Mutating a minibinder against a KilA-N domain protein

The target is a bacterial KilA-N DNA-binding domain-containing protein.

Target sequence: MGDVVNNPDYFENLKDLIVELRGQRVLLDADVAKIYGVETKRINEAVKNNPDKFPAGYIIDLDKAEWDGLKSKFSTSTKGGKVKLPSAFPEKGLYMLATILKSPQAVQATLAIIETFSKS

Starting binder sequence: MSEEEIEKLSVEELYSEIKKVSDEIQKYISEEEEAEMFIAFIERMLEAYMNDDEEERKEGLRELLRELEKMLEELKNQ

Predicted structure:
Amino acid sequence: MGDVVNNPDYFENLKDLIVELRGQRVLLDADVAKIYGVETKRINEAVKNNPDKFPAGYIIDLDKAEWDGLKSKFSTSTKGGKVKLPSAFPEKGLYMLATILKSPQAVQATLAIIETFSKS
Amino acid sequence: MSEEEIEKLSVEELYSEIKKVSDEIQKYISEEEEAEMFIAFIERMLEAYMNDDEEERKEGLRELLRELEKMLEELKNQ
């Protein structure tokens, strides 16, 4: 059932992906890649190629303590090589990323995020 | 607006309709910073579509208008 993967209804659990870091609601880079329908490398390239569009506050680079706190909910058996610490995107960074990607899925996901954050 | 009506709009009319619907949506966003981010997002999307050829630009604008009208309808019904 590969055609269901691209359905906008996959955003209905968006609230479960939102985490709070440093007093802000953010999405981790891997989760952004999934909801925007792109590979993580495309997100990294978009940021790398447009550094002046991501000033302070548009991307949060997690520190080890923050990442260790989040990892406690996944798996404890990871050993060996260090993987790069993830980045997280607050609202401003998410919106900027969507304007760079321009894909229909990124636009749809961004509007869903805005609607989620506008509701109480 | 019907799909037939949207397909008839020129680029200028699409821009105008998108701004009109965006202004209406803004009224449902009570936090000033959130409303400002929403409007900035729409303005940046409009700028991004300017770099496309005319047919891709029109289709991008049509898709944006459709999504904004859906969003407005959902906000009105909450």

All structures and binding effects here are computed estimates, which would need confirming by experiment.

Round 1 makes the binder mutations I29F and M37R. I29, in a loop, grazes the target's S118, and M37, in helix 3, packs against the target's K92 and Y95. The variant's predicted grip on the target loosens. The binder shifts, with F29 resting on the target's L111 and I114 and R37 forming a salt bridge to its E91. These gains may not repay the loss of methionine's packing on Y95. The starting design remains the best design so far.

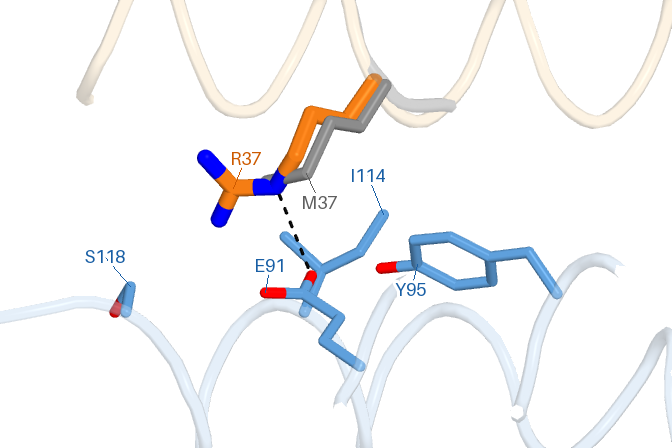
M37R near target E91 and Y95, with the old binder overlaid on the new pose, the old side chain in gray, the new one in orange and target residues in blue. Here and below, any dashes link polar atoms that lie close in one sampled model; a bond that most other predictions lack is treated as absent in the text.

Round 2 tries E34T and M45E, both in helix 3. E34 hydrogen-bonds to the target's Y95 but lies near the like-charged E91, while M45 lies against the target's T99, K102 and V107. The variant is predicted to be strongly affinity-lowering. No reliable binding pose emerges, and both mutations are dropped. A charge at 45 would be costly to bury against valine, and threonine is a poor helix former, so either could be responsible.

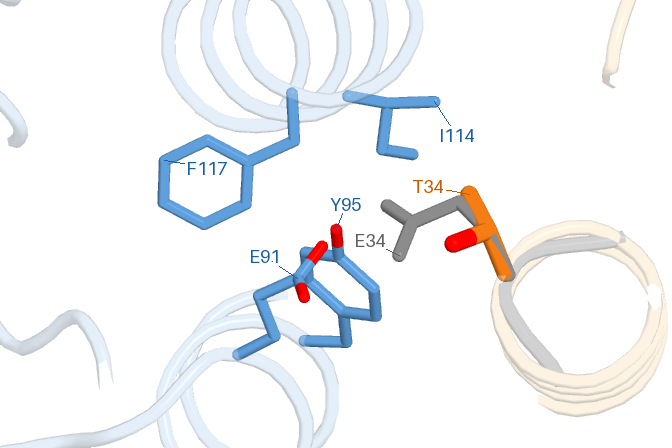
E34T overlaid on the earlier pose, near target E91, Y95 and F117.

Round 3 combines F41L, L64V and L75K. F41 nestles among the target's Y95, A98, T99, T110 and L111, while L64 and L75, in helix 4, only brush its V107 and S118 respectively. Predicted binding to the target is reduced. The binder adopts a different pose in which none of the new residues keeps a steady contact. Losing the large ring at the center of the interface is the likeliest cause, though it is not tested alone. The variant is set aside.

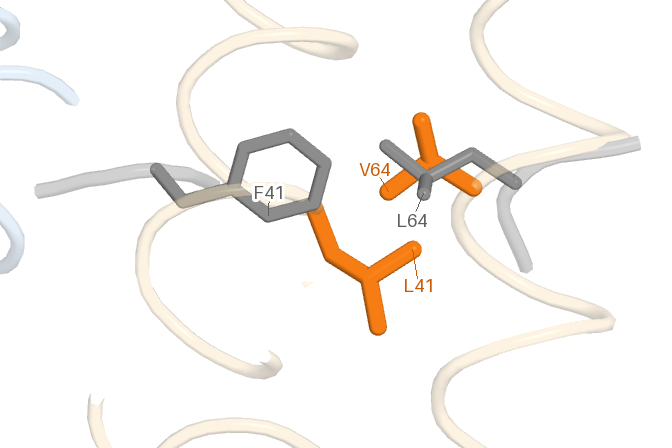
F41L and L64V, with the old binder overlaid on the new pose and no target residue close enough to draw.

Round 4 brings in E34A, K58L and E74R. E34 bonds to the target's Y95, K58 has no regular partner on the target, and E74, in helix 4, faces the like-charged target E115. Following these mutations, the modelled complex shows severely impaired binding. The binder finds no dependable placement, so there are no new contacts to explain the result. Alanine gives up the polar reach of position 34, but the blame cannot be assigned, and nothing is kept.

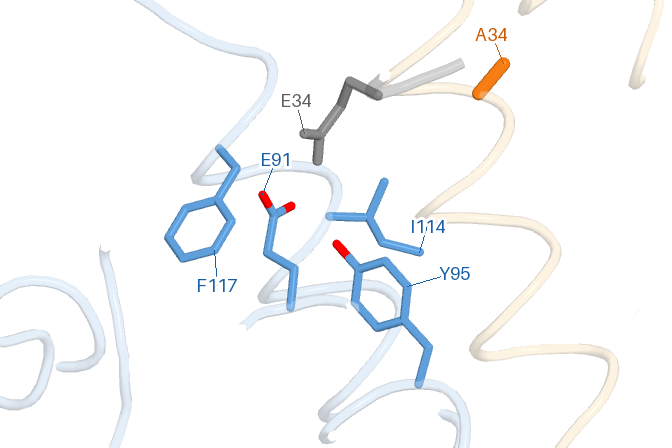
E34A overlaid on the earlier pose, near target E91, Y95 and I114.

Round 5 tests M45R and L75E. M45 covers the target's T99, K102 and V107, and L75 just reaches its S118. With both mutations present, the binder's hold is expected to loosen sharply. No pose can be trusted, and the pair is discarded. Variants with either charge at 45 have now fared badly, which suggests that this site needs a nonpolar side chain, although each carried a second mutation.

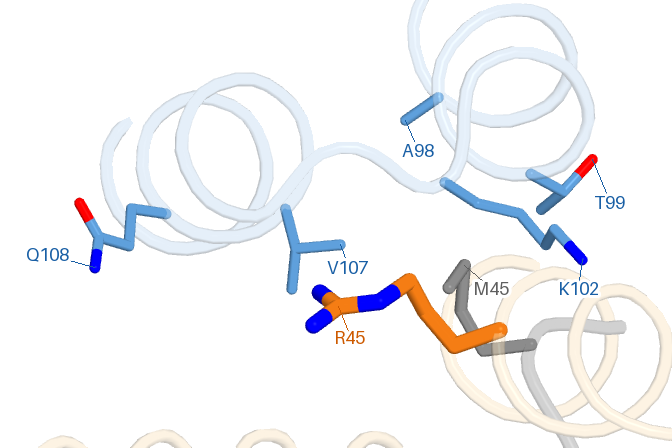
M45R overlaid on the earlier pose, near target T99, K102 and V107.

Round 6 makes D52F, E63Q and L75M. The loop residue D52 forms a salt bridge with the target's K102, while E63 and L75 lightly touch its P104 and S118 respectively. The computed grip of this variant loosens greatly. Its position on the target is uncertain, and it is not carried forward. Phenylalanine cannot pair with lysine's charge as aspartate does, which may matter more than the two milder substitutions.

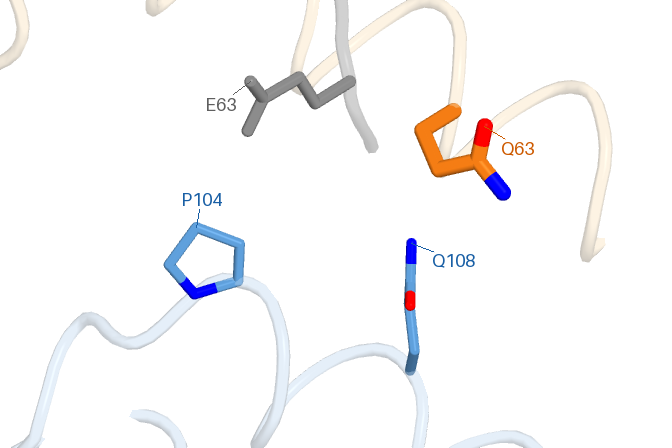
E63Q beside target P104 and Q108.

Round 7 introduces M37W and M71W. M37 rests on the target's K92 and Y95, and M71, in helix 4, on its L111, I114 and E115. The variant is predicted to lower affinity substantially. No convincing complex forms, so both methionines stay. Methionine can bend to fit a surface, and one or both of the rigid, bulky tryptophans may simply lack room.

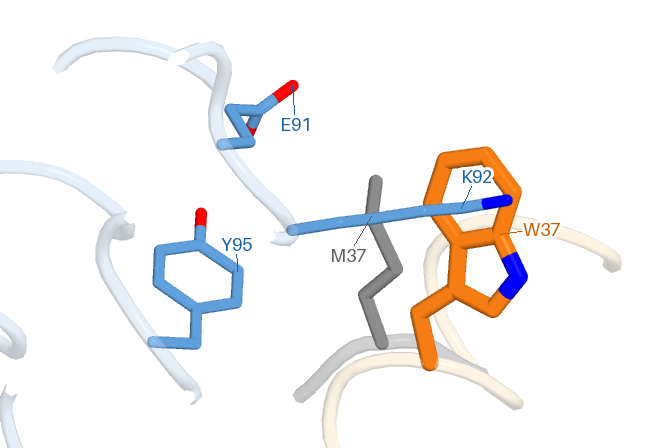
M37W overlaid on the earlier pose, near target E91, K92 and Y95.

Round 8 makes the single mutation E63N in helix 4, where the glutamate skims the target's P104. Predicted binding after E63N is greatly improved. N63 packs against P104. Elsewhere, E34 trades its hydrogen bond to the target's Y95 for a salt bridge with R25, and the binder's Q78 gains a hydrogen bond to the target's E115. A short, neutral side chain may settle against proline more easily than a charged one, though this small local change does not fully explain so large a gain. The variant becomes the best design so far.

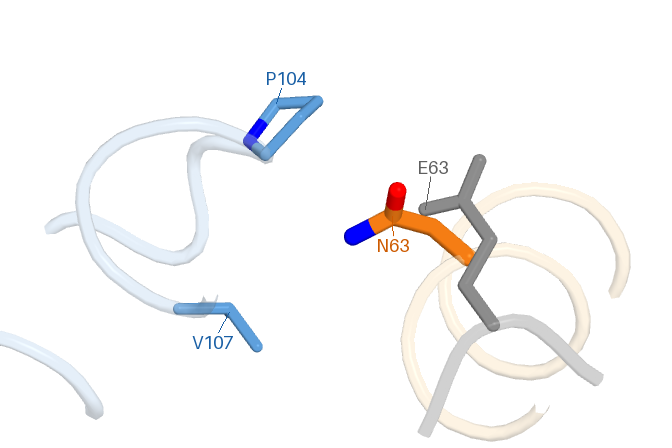
E63N beside target P104 and V107.

Round 9 adds E31N, E34Q and E74R. E31, in a loop, grazes the target's S120. E34 pairs with the target's R25 and touches S118 but still lies near E91, and E74 faces the target's E115. Following these mutations, the complex shows improved binding in the prediction. N31 packs on S120 and makes a backbone-to-backbone hydrogen bond with S118. Q34 hydrogen-bonds to E91 and lies against the target's F117 and S118, while R74 forms a salt bridge with E115 and touches the target's F11. Turning charge repulsions into attractions probably helps, but E74R was also part of round 4, so it is no guarantee by itself. All three mutations join the best design so far.

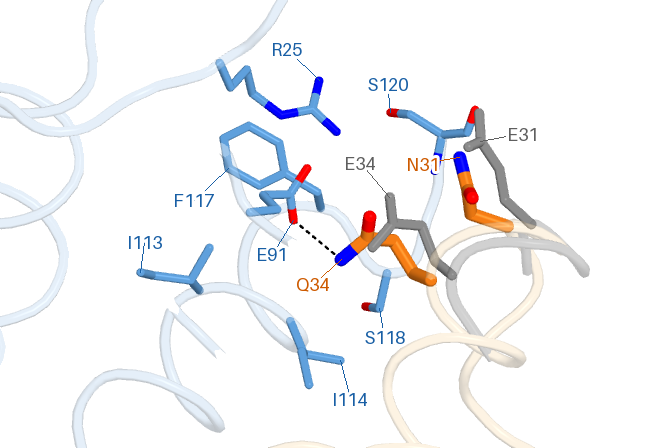
E34Q and E31N among target R25, E91, F117, S118 and S120.

Round 10 tries M37E alone. In the best design so far, M37 packs against the target's E91 and Y95. With M37E present, the binder's hold is expected to loosen drastically. No credible pose remains, and M37 is retained. Glutamate would replace a nonpolar contact on the tyrosine and put a negative charge beside E91. Since the arginine and tryptophan variants also lost ground, the position seems to favor a flexible, uncharged side chain.

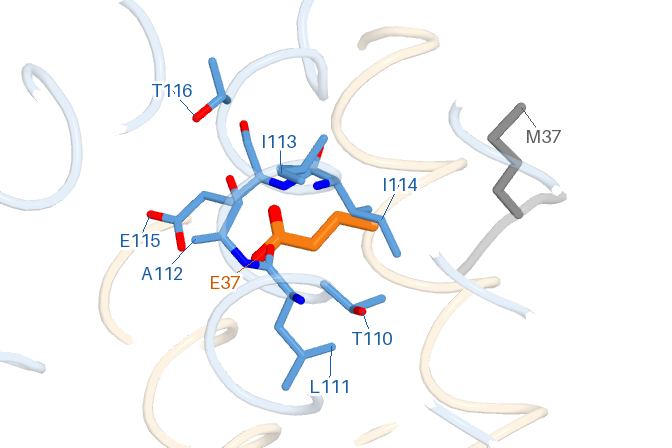
M37E overlaid on the earlier pose, with target L111, I114 and E115 among the residues drawn.

Round 11 tests Y28L in helix 2, where the tyrosine has only glancing contact with the target's S118 and K119. The predicted grip of the Y28L variant neither tightens nor loosens appreciably. L28 makes no lasting contact, while the binder's F41 picks up the target's I114. Position 28 is probably too peripheral to contribute much, and the mutation is not adopted.

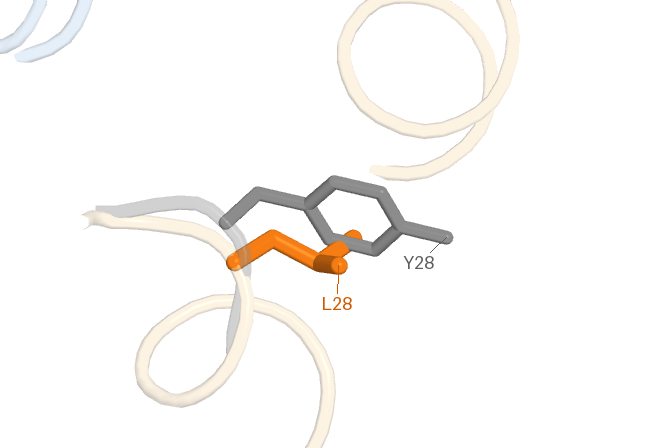
Y28L, with no target residue close enough to draw.

Round 12 pairs A40E with R44L in helix 3. A40 has no steady contact with the target, and R44 lies across the target's M96 and T99. The variant is predicted to be affinity-enhancing. E40 forms a salt bridge with the target's K92, and L44 packs on its Y95 and M96. The binder's M37 also regains the target's K92, and M45 reaches its A98. Leucine plausibly suits this nonpolar patch better than arginine, with glutamate adding a charge pair at the edge, though their shares cannot be separated. This is now the best design so far.

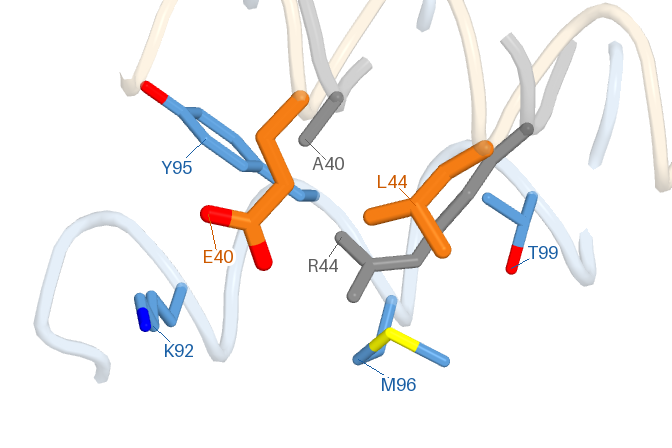
R44L and A40E beside target K92, Y95, M96 and T99.

Round 13 makes R74M and Q78T. R74 packs on the target's V5 and F11 and pairs with E115, while Q78, at the binder's C terminus, brushes the target's E115 and K119. Computed binding to the target is reduced. M74 only grazes E115, and T78 has no stable contact. Because Q78 was barely engaged, the loss of arginine's salt bridge and packing is the more likely cause. Neither mutation is kept.

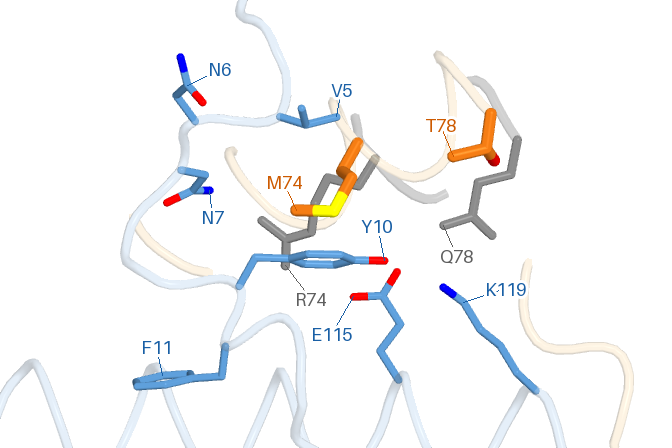
R74M and Q78T near target V5, F11, E115 and K119.

Round 14 tries F38Y and M71F. F38, in helix 3, sits on the target's L111 and I114, and M71 on its L111 and E115. Following these mutations, the modelled complex shows impaired binding. F71 keeps methionine's partners, but Y38 loses I114, and the binder's Q34 loses its contacts with the target's E91 and F117. An added hydroxyl or a stiffer ring may disturb the close fit around L111. The best design so far is unchanged.

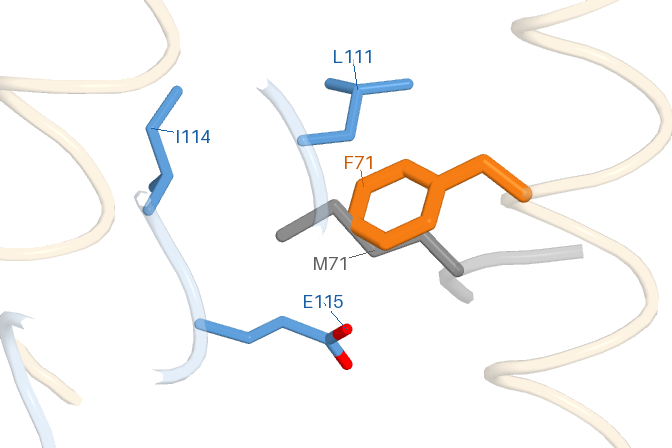
M71F beside target L111, I114 and E115.

Round 15 combines F41Y and R74E. F41 is surrounded by the target's Y95, A98, T110, L111 and I114, and R74 touches its V5 and F11 and pairs with E115. With both mutations present, the binder's hold is predicted to loosen markedly. Y41 gains the target's T99 but loses A98 and L111, and E74 puts a like charge back beside E115. The salt bridge from binder E40 to target K92 also disappears. Both a hydroxyl in a largely nonpolar pocket and the restored repulsion could contribute, and the pair is dropped.

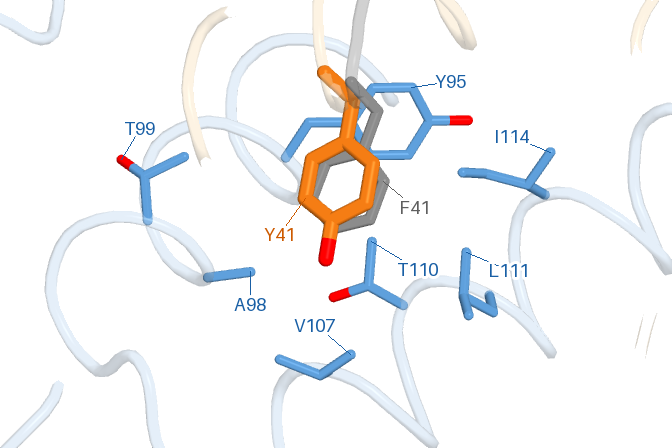
F41Y among target Y95, A98, T110, L111 and I114.

Round 16 tests Q34R alone. Q34 hydrogen-bonds to the target's E91 and rests on its F117 and S118. The variant's computed grip stays about the same. R34 forms a salt bridge with E91 and keeps F117, but it also comes close to the target's positively charged R25. With opposite charges flanking the site, attraction and repulsion may roughly cancel. Q34 stays.

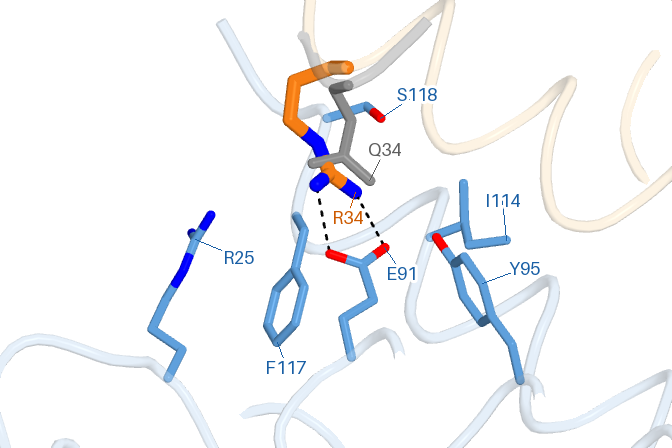
Q34R near target R25, E91 and F117.

Round 17 introduces Q34V, E40W and N63I. Q34 bonds to the target's E91, E40 pairs with its K92, and N63 packs on its P104. The variant is predicted to be strongly affinity-lowering. V34 still touches the target's F117 and S118, I63 still touches P104, and W40 spreads over the target's Y58, K92, Y95 and M96. However, the hydrogen bond and salt bridge are gone, and the binder's F38 and L44 lose the target's L111 and Y95 respectively. Extra nonpolar surface apparently cannot make up for these losses, and the variant is set aside.

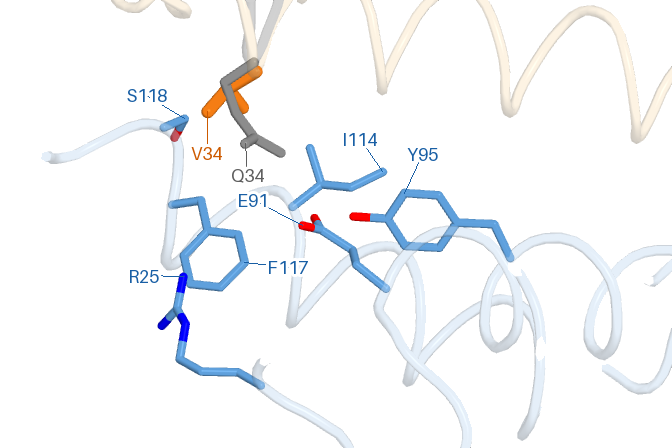
Q34V near target R25, E91, F117 and S118.

Round 18 makes A48L and E67L. A48, in helix 3, fits against the target's T99 and K102 and hydrogen-bonds to K102 through its backbone, while E67, in helix 4, hydrogen-bonds to the target's Q108. Predicted binding after these mutations is greatly reduced. L48 keeps only T99, and L67 packs on the target's V107, Q108 and L111 without the hydrogen bond. The salt bridge from binder E40 to target K92 is lost too. A larger residue at 48 may push helix 3 out of place, although E67L could share the blame. Neither is kept.

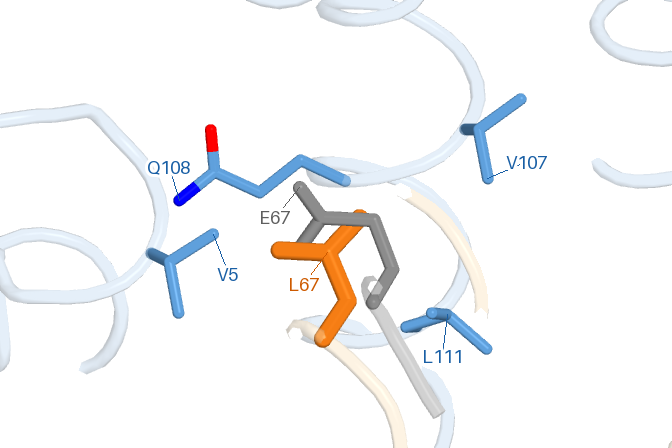
E67L beside target V107, Q108 and L111.

The best design overall is the one from round 12, carrying E31N, E34Q, A40E, R44L, E63N and E74R. It is predicted to bind far better than the starting design, with a confidently modelled interface.

Final binder sequence: MSEEEIEKLSVEELYSEIKKVSDEIQKYISNEEQAEMFIEFIELMLEAYMNDDEEERKEGLRNLLRELEKMLERLKNQ

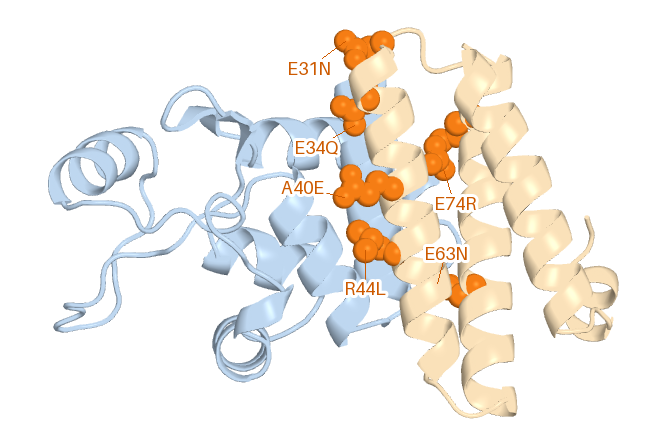
The whole final complex, with the target in pale blue, the binder in pale orange and the side chains that differ from the start as orange spheres.

For this target, the predictions favor a nonpolar center supplied by binder helices 3 and 4. F41 sits among the target's Y95, A98, T110, L111 and I114. On one side, M37 and L44 cover the target's Y95 and M45 covers its A98 and T99. On the other, F38, L68 and M71 gather around its L111. Phenylalanine appears best at 38 and 41, flexible methionine at 37, 45 and 71, and a small residue at 48, next to the target's K102.

Around that center, the predictions favor polar side chains matched to their neighbors: acids at 40 and 52 for the target's K92 and K102, arginine at 74 for its E115, and a hydrogen-bonding residue at 67 for its Q108. A short neutral amide suits 63, against the target's P104, and glutamine or arginine serves about equally at 34, near its E91. The predictions disfavor charges at 37 and 45, acids facing the target's E91 or E115, added bulk or hydroxyls in the center, and trading the rim's polar pairs for nonpolar contacts. The evidence is firmest for N63 and against E37, each tested alone, while most other preferences are inferred from mutations made together.